Designing a minibinder against an exonuclease domain-containing protein

The target was an exonuclease domain-containing protein from Alteromonadaceae.

Target sequence: MQVPSIIDIEASGFGAHSYPVEIGVIREDGGKFCQLVKPYPDWTHWEQEAESLHGLSREHLLAHGNDGTAVCLALNDFLKGTTVYSDGWVVDHPWLIKLFSAAGVPMQFEIRALEYVLSEYQMDHWQHVKQRVTQSLTIARHRASVDAEIIQQTFFHTRQAALNNQKTVVNQR

Starting binder sequence: MKRKYRIFKFLLQRYLASTDPFTRRQLLWEMYQVAKDSPDDDDDDSDFFHSAMSILARLLRQQ

In silico complex, binder last:
């Protein structure tokens, strides 16, 4: 595995009543998934701070979001039998559970915390590498899939740096 | 070296680097969950994480 598959989820806000509004994935093979989720009728929570971050209004999601069942089936097809990694597992996992439960669709893939597959060297160099990757991927309005790509590229570059440092530190004692 | 401590430190570094209020609130919650997770039986760092949970809970209530 050169790089992990990465998931990033945008939501209505934080807390028990929050729900996912956009699912972005980049697979280890470079395949991309990005779909808006139409809120279910009882999904009424909304925080302006979250909207300021992701730029999606609830009105836009109601008008243009995909049906939750269709999103879940497409996501299962995209990730079936694989593991996707999240840099915010503590919130992303419950958001996925909420979506799949509301849709009545069983999850057919695993989600794991990215932090548990990072070396200490990668953790120490994460922030400055991520800043450079973000600047080089500039523009975007690609939302969750762009954020997932930034995370994957950060993983790649920090792992390469770790491997290079490991080669310079190892000696024959 | 304790993996739980390394992950907590990593989350803290991300929190200190973030300026967005929503992202900062999410990272506080993630740190709290890591600190709250049951350690192995003989976790020497329990005082640190107990204190961290108290501080994080206070910060989360202020959000």
């Amino acid at each position: 595995m050169q790089v992990p598959s990465i998931i990033d989820i945008e939501a209505s806000g934080f807390g028990a009543h929050s729900y996912p509004v956009e699912i972005g994935v980049i697979r280890e093979d470079g395949g991309k998934f990005c779909q808006l989720v139409k809120p279910y009728p009882d999904w009424t929570h909304w925080e302006q701070e979250a909207e300021s971050l992701h730029g999606l209004s609830r009105e836009h999601l109601l008008a243009h979001g995909n049906d939750g069942t269709a999103v879940c089936l497409a996501l299962n097809d995209f990730l079936k039998g694989t593991t996707v990694y999240s840099d915010g597992w503590v919130v992303d996992h419950p958001w996925l559970i909420k979506l799949f439960s509301a849709a009545g669709v069983p999850m057919q893939f695993e989600i794991r915390a990215l932090e548990y597959v990072l070396s200490e060297y990668q953790m120490d160099h994460w922030q400055h590498v991520k800043q450079r990757v973000t600047q080089s991927l500039t523009i975007a309005r690609h939302r969750a899939s762009v954020d997932a790509e930034i995370i994957q590229q950060t993983f790649f570059h920090t792992r390469q740096a770790a491997l290079n440092n490991q080669k310079t530190v190892v000696n024959q004692r | 070296m304790k993996r739980k401590y390394r992950i907590f430190k990593f989350l803290l570094q991300r929190y200190l680097a973030s300026t967005d209020p929503f992202t900062r609130r999410q990272l506080l919650w993630e740190m709290y969950q890591v600190a709250k997770d049951s350690p192995d039986d003989d976790d020497d760092d329990s005082d640190f994480f107990h204190s961290a949970m108290s501080i994080l809970a206070r910060l989360l209530r202020q959000q």

Every structure and outcome here reflects how a prediction model saw the interface, and none was measured in a laboratory.

1. The first round put Ile7→His and Arg25→Phe into the starting binder, our initial template, and predicted affinity decreased sharply. His7 hydrogen-bonded to target Glu115 but lost isoleucine's contact with target Tyr116. Phe25 reached the target's Phe14 at the expense of salt bridges to its Glu47 and Glu49. The new contacts apparently could not replace the old.

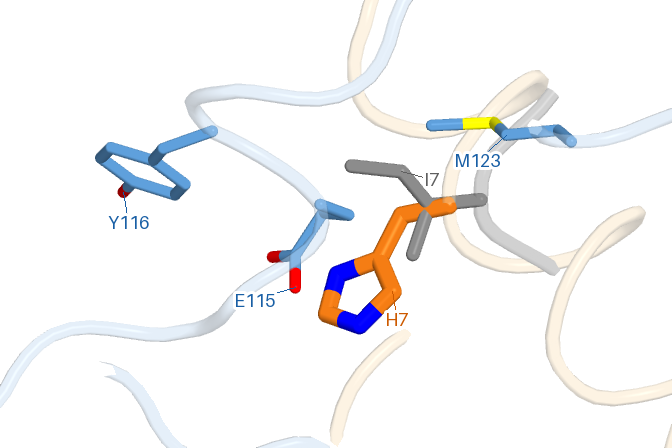
Ile7→His near target Glu115, Tyr116 and Met123, with the old side chain gray, the new one orange and target residues blue. The close-ups each come from a single predicted structure, whose polar contacts are dashed; the discussion ignores those that don't recur across predictions.

2. Phe10→Val with Phe22→Trp brought a large predicted loss. In the template, Phe10 lay against target Glu115, Leu118, Met123 and Trp126, and Phe22 against target Gly13, Phe14, Ala50 and Leu53. The mutant could not be placed reliably, so there were no new contacts to explain the loss.

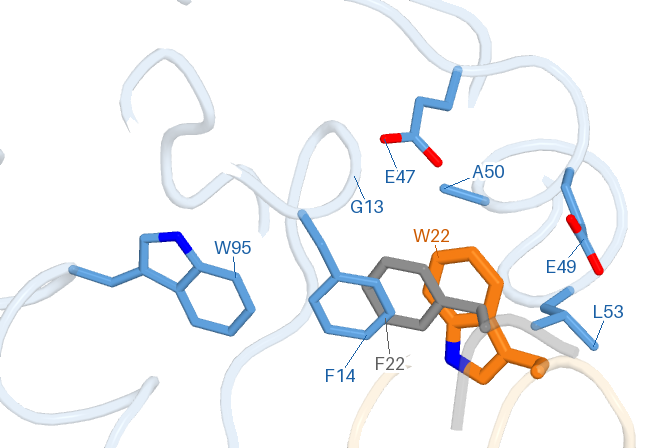
Phe22→Trp with target Gly13, Phe14, Ala50 and Leu53.

3. With Phe22→Tyr and Gln26→Val, predicted affinity was lower. Tyr22 hydrogen-bonded to the backbone of target Gly13 but left target Ala50. Val26 kept glutamine's contact with target Val91 and added target Phe14. These modest exchanges did not readily explain the result.

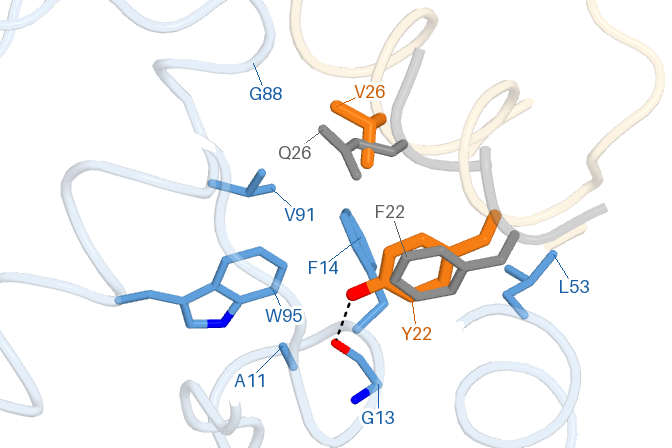
Phe22→Tyr and Gln26→Val among target Gly13, Phe14, Leu53 and Val91.

4. The pair Gln13→Tyr and Arg25→Phe was computed to be unfavorable. Tyr13 rested against target Gln127, which glutamine had only grazed. Phe25 again traded the salt bridges to target Glu47 and Glu49 for contact with target Phe14, suggesting that this acidic patch preferred a positive partner.

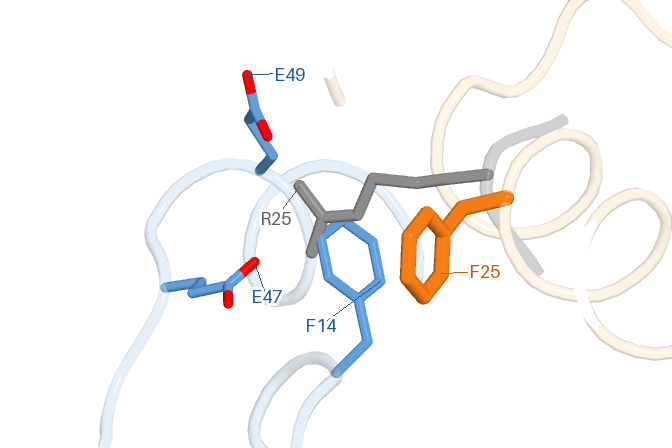
Arg25→Phe beside target Phe14, Glu47 and Glu49.

5. Next came Ile7→Phe and Glu30→Arg, and the design was far inferior by the score. Position 7 still touched target Glu115 and Tyr116, and position 30 still touched target Gly88 and Val90. A negative charge near target Glu115 had even been removed, so the contacts left this loss unexplained.

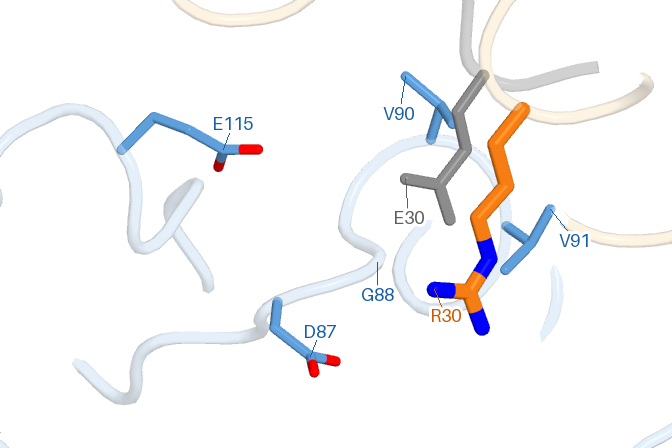
Glu30→Arg near target Gly88, Val90 and Glu115.

6. With Gln26→Lys and Trp29→His, predicted affinity increased, and this design became the template. Gln26 had simply leaned on target Val91. Lys26 added salt bridges to the target's Asp8 and Asp92, a hydrogen bond to its Ile9 backbone, and contacts with its Phe14 and Trp95. Lysine plausibly suited the site because its hydrocarbon stem could pass those rings and deliver a charge to the acids. His29 kept target Phe14 and exchanged target Val90 for Val91, while binder Phe22 left target Gly13, Ala50 and Leu53. Neither mutation was tested alone, so the credit belonged to the pair.

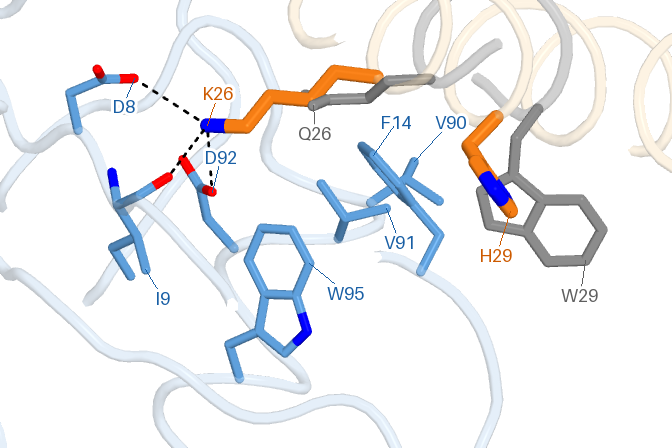
Gln26→Lys and Trp29→His with target Asp8, Ile9, Phe14, Val91, Asp92 and Trp95.

7. Phe22→Lys and His29→Glu gave a predicted loss against the new template. Lys22 formed salt bridges with target Asp8, Glu10 and Asp147 but gave up target Trp95, and Glu29 lost target Phe14. Binder Arg14 also loosened its hold on target Asp87, and binder Arg25 lost its bridge to target Glu47. The added charge pairs seemingly did not cover those costs.

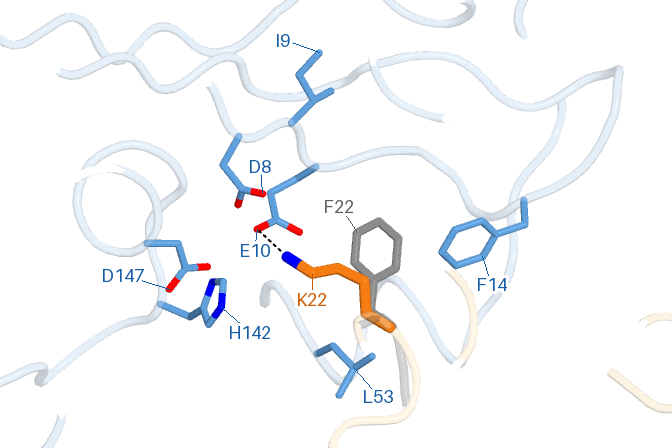
Phe22→Lys among target Asp8, Glu10, Phe14 and Asp147.

8. After Arg6→Ala and Arg25→Gln, predicted affinity decreased. Ala6 still touched target Glu120 but lost target Met123 and the salt bridge to target Asp124. Gln25 stayed against target Phe14 without bridging to target Glu47. Each mutation removed a positive charge facing an acid, a likely source of the loss.

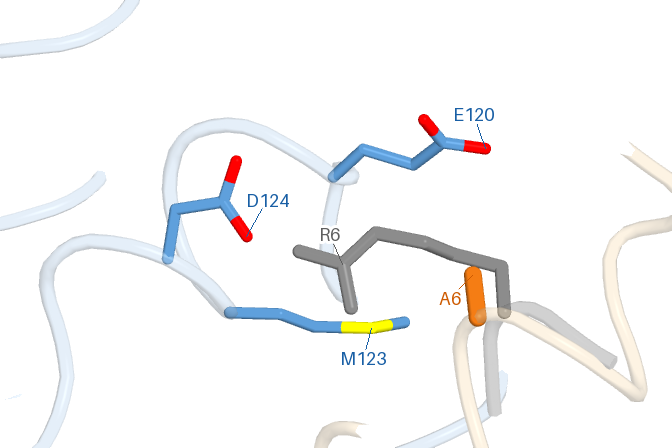
Arg6→Ala beside target Glu120, Met123 and Asp124.

9. The design carrying Ser18→Glu and Val34→Leu was superior by the score and took over as the template. Ser18, in a binder loop, had lacked a steady partner, whereas Glu18 formed a salt bridge with target Lys130. Leu34, like valine, only brushed target Tyr116, and binder Phe22 picked up target Ala11. The new bridge offered the simplest explanation, although its effect was not isolated.

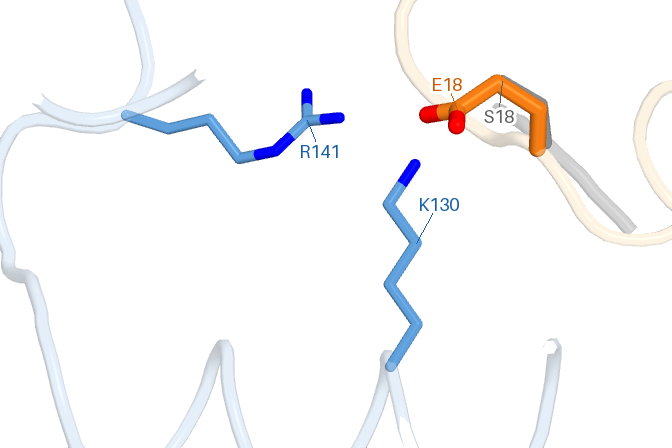
Ser18→Glu with target Lys130 and Arg141.

10. Arg3→Met and Glu30→Lys were computed to be strongly unfavorable. Met3 lost arginine's contact and backbone hydrogen bond with target Tyr116. Lys30 gained a salt bridge to target Glu115, but its hydrogen bonding moved from the backbone of target Trp89 and Val90 to that of target Asp87. Binder Arg14 lost its own bond there, so correcting a charge mismatch may have disturbed a useful network.

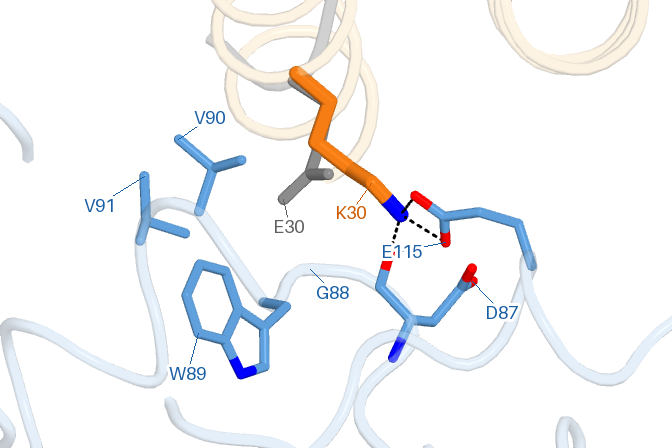
Glu30→Lys near target Asp87, Trp89, Val90 and Glu115.

11. For Lys26→Ile with Glu30→Phe, predicted affinity was much lower. Ile26 kept target Phe14 and Val91 but lost the salt bridges to target Asp8 and Asp92. Phe30 lay against target Val90 and Glu115 without glutamate's hydrogen bonds to the backbone. Nonpolar contact appeared a poor substitute for these polar links.

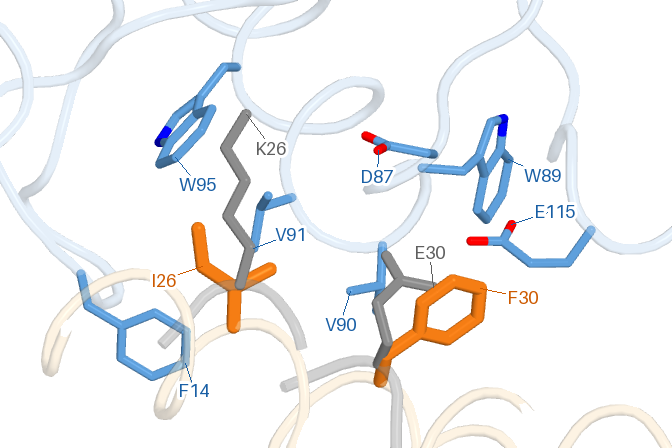
Lys26→Ile and Glu30→Phe among target Phe14, Val90, Val91 and Glu115.

12. Combining Ile7→His and Arg14→Trp produced a large predicted loss. His7 lost contact with target Glu115. Trp14 reached more of the target, adding its Lys130 and Ile151, but gave up arginine's salt bridge and backbone hydrogen bond to target Asp87. That pairing probably mattered more than broader contact, though His7 had also appeared in an earlier large loss.

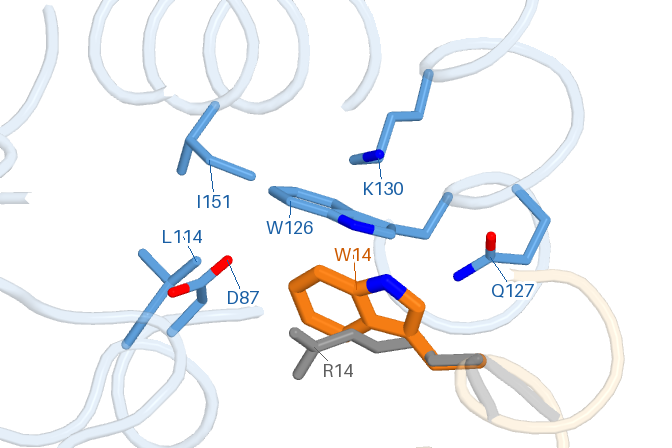
Arg14→Trp with target Asp87, Trp126, Gln127, Lys130 and Ile151.

13. Phe22→Ile and Glu30→Gln left predicted affinity about unchanged, and the template was retained. Ile22 kept only target Leu53, losing the target's Glu10, Ala11, Phe14 and Trp95. Gln30 hydrogen-bonded to target Glu115 and the backbone of target Asp87 and Gly88. Relief of charge repulsion may have offset the lost packing, or both changes may have mattered little.

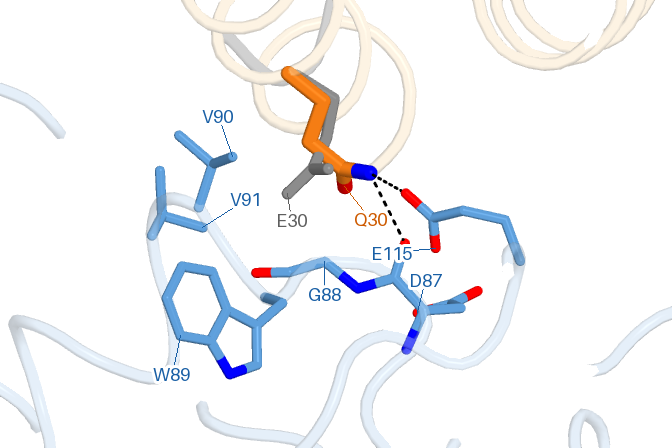
Glu30→Gln beside target Asp87, Gly88, Val90 and Glu115.

14. With Arg3→Gln and Lys26→Trp, predicted affinity decreased steeply. Gln3 touched target Tyr116 but no longer bonded to its backbone. Trp26 sat against target Phe14 and Gly88, without lysine's links to target Asp8, Ile9 and Asp92. Salt bridges from binder Arg6 to target Asp124 and binder Glu18 to target Lys130 also disappeared, hinting at a wider shift.

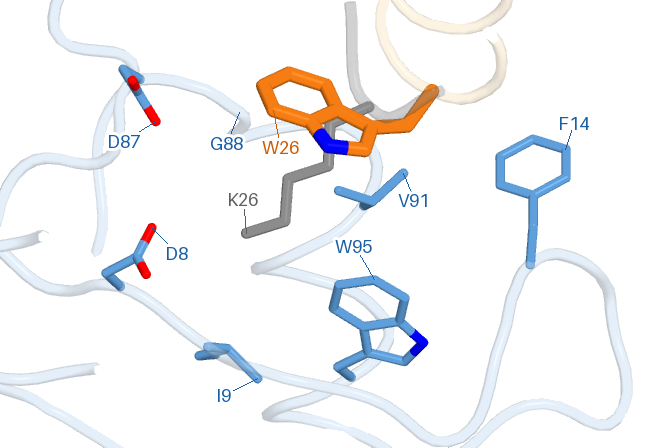
Lys26→Trp near target Asp8, Ile9, Phe14 and Gly88.

15. Arg6→Met plus Lys26→Glu was far inferior by the score. Met6 preserved the packing but not the salt bridges to target Glu120 and Asp124. Glu26 still touched target Phe14 and Val91, but lost the bridges to target Asp8 and Asp92, which would be expected to repel it. Binder Glu18 again parted from target Lys130.

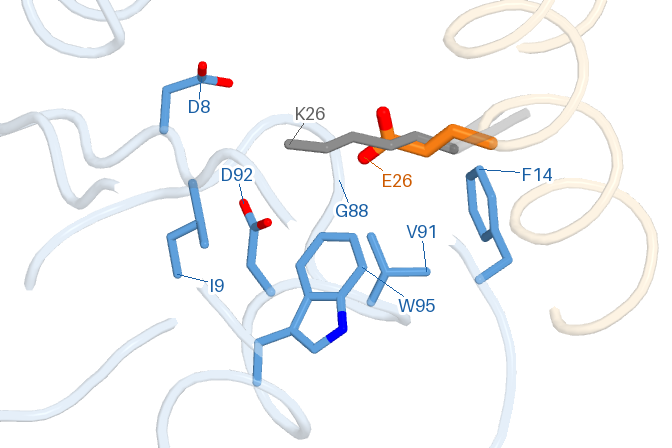
Lys26→Glu among target Asp8, Phe14, Val91 and Asp92.

16. The mutations Arg25→Trp and His29→Met were computed to be unfavorable. Trp25 spread over target Phe14, Val91 and Trp95 but lost the salt bridge to target Glu47. Met29 kept only target Val91, and binder Lys26 lost target Phe14. As with every replacement of Arg25, the missing charge was a plausible contributor.

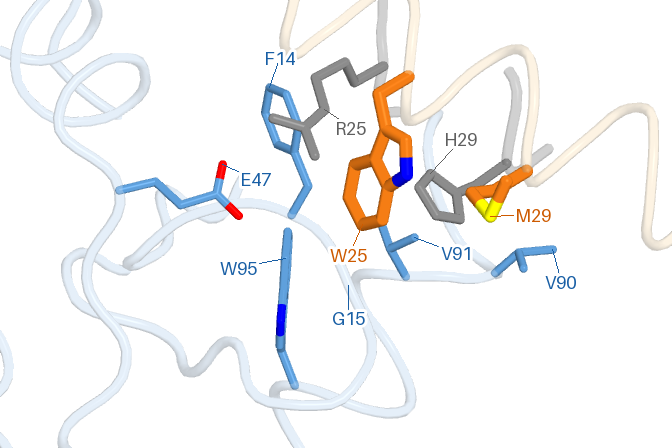
Arg25→Trp and His29→Met with target Phe14, Glu47, Val91 and Trp95.

17. When Ile7→Arg was paired with Phe10→Leu, predicted affinity was much lower. Arg7 formed a salt bridge with target Glu115 but abandoned isoleucine's packing against that residue and target Tyr116 and Met123. Leu10 touched target Met123 and Asp124, losing the ring's contacts with target Glu115, Leu118 and Trp126. This patch seemed to need a close nonpolar fit more than another charge pair.

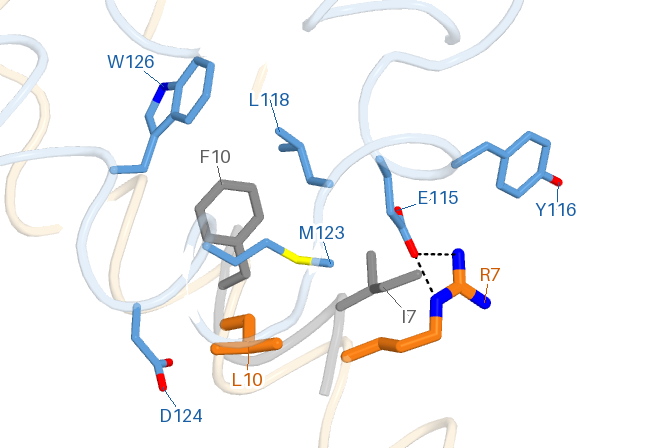
Phe10→Leu and Ile7→Arg near target Glu115, Tyr116, Leu118, Met123 and Trp126.

The best design overall came from round 9 and carried Ser18→Glu, Gln26→Lys, Trp29→His and Val34→Leu. Its predicted affinity was higher than that of the starting binder, and its interface was modelled with confidence.

Final binder sequence: MKRKYRIFKFLLQRYLAETDPFTRRKLLHEMYQLAKDSPDDDDDDSDFFHSAMSILARLLRQQ

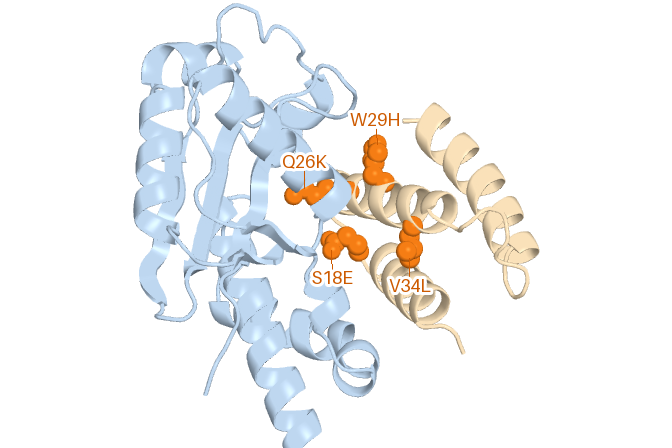
The whole final complex, with the target pale blue, the binder pale orange and side chains that differ from the start as orange spheres.

The predictions favored a binder that met the target's charges with opposite ones, although mutations always came in pairs, so each positional preference is an inference. On the binder's second helix, that meant Lys26 reaching target Asp8 and Asp92, and Arg25 facing target Glu47. On the first, it meant Arg6 at target Glu120 and Asp124, and Arg14 at target Asp87. The loop between them offered Glu18 to target Lys130.

They also favored nonpolar Ile7 and Phe10 against the target surface around Tyr116, Met123 and Trp126, Arg3 bonding to the target backbone, and His29 beside target Phe14 and Val91. Binder position 22 accepted phenylalanine or isoleucine, and position 30 a hydrogen-bonding glutamate or glutamine. By these predictions, the changes to avoid were aromatic or positive residues at binder position 30, altered packing at positions 7 and 10, and trading an established salt bridge for more hydrophobic contact.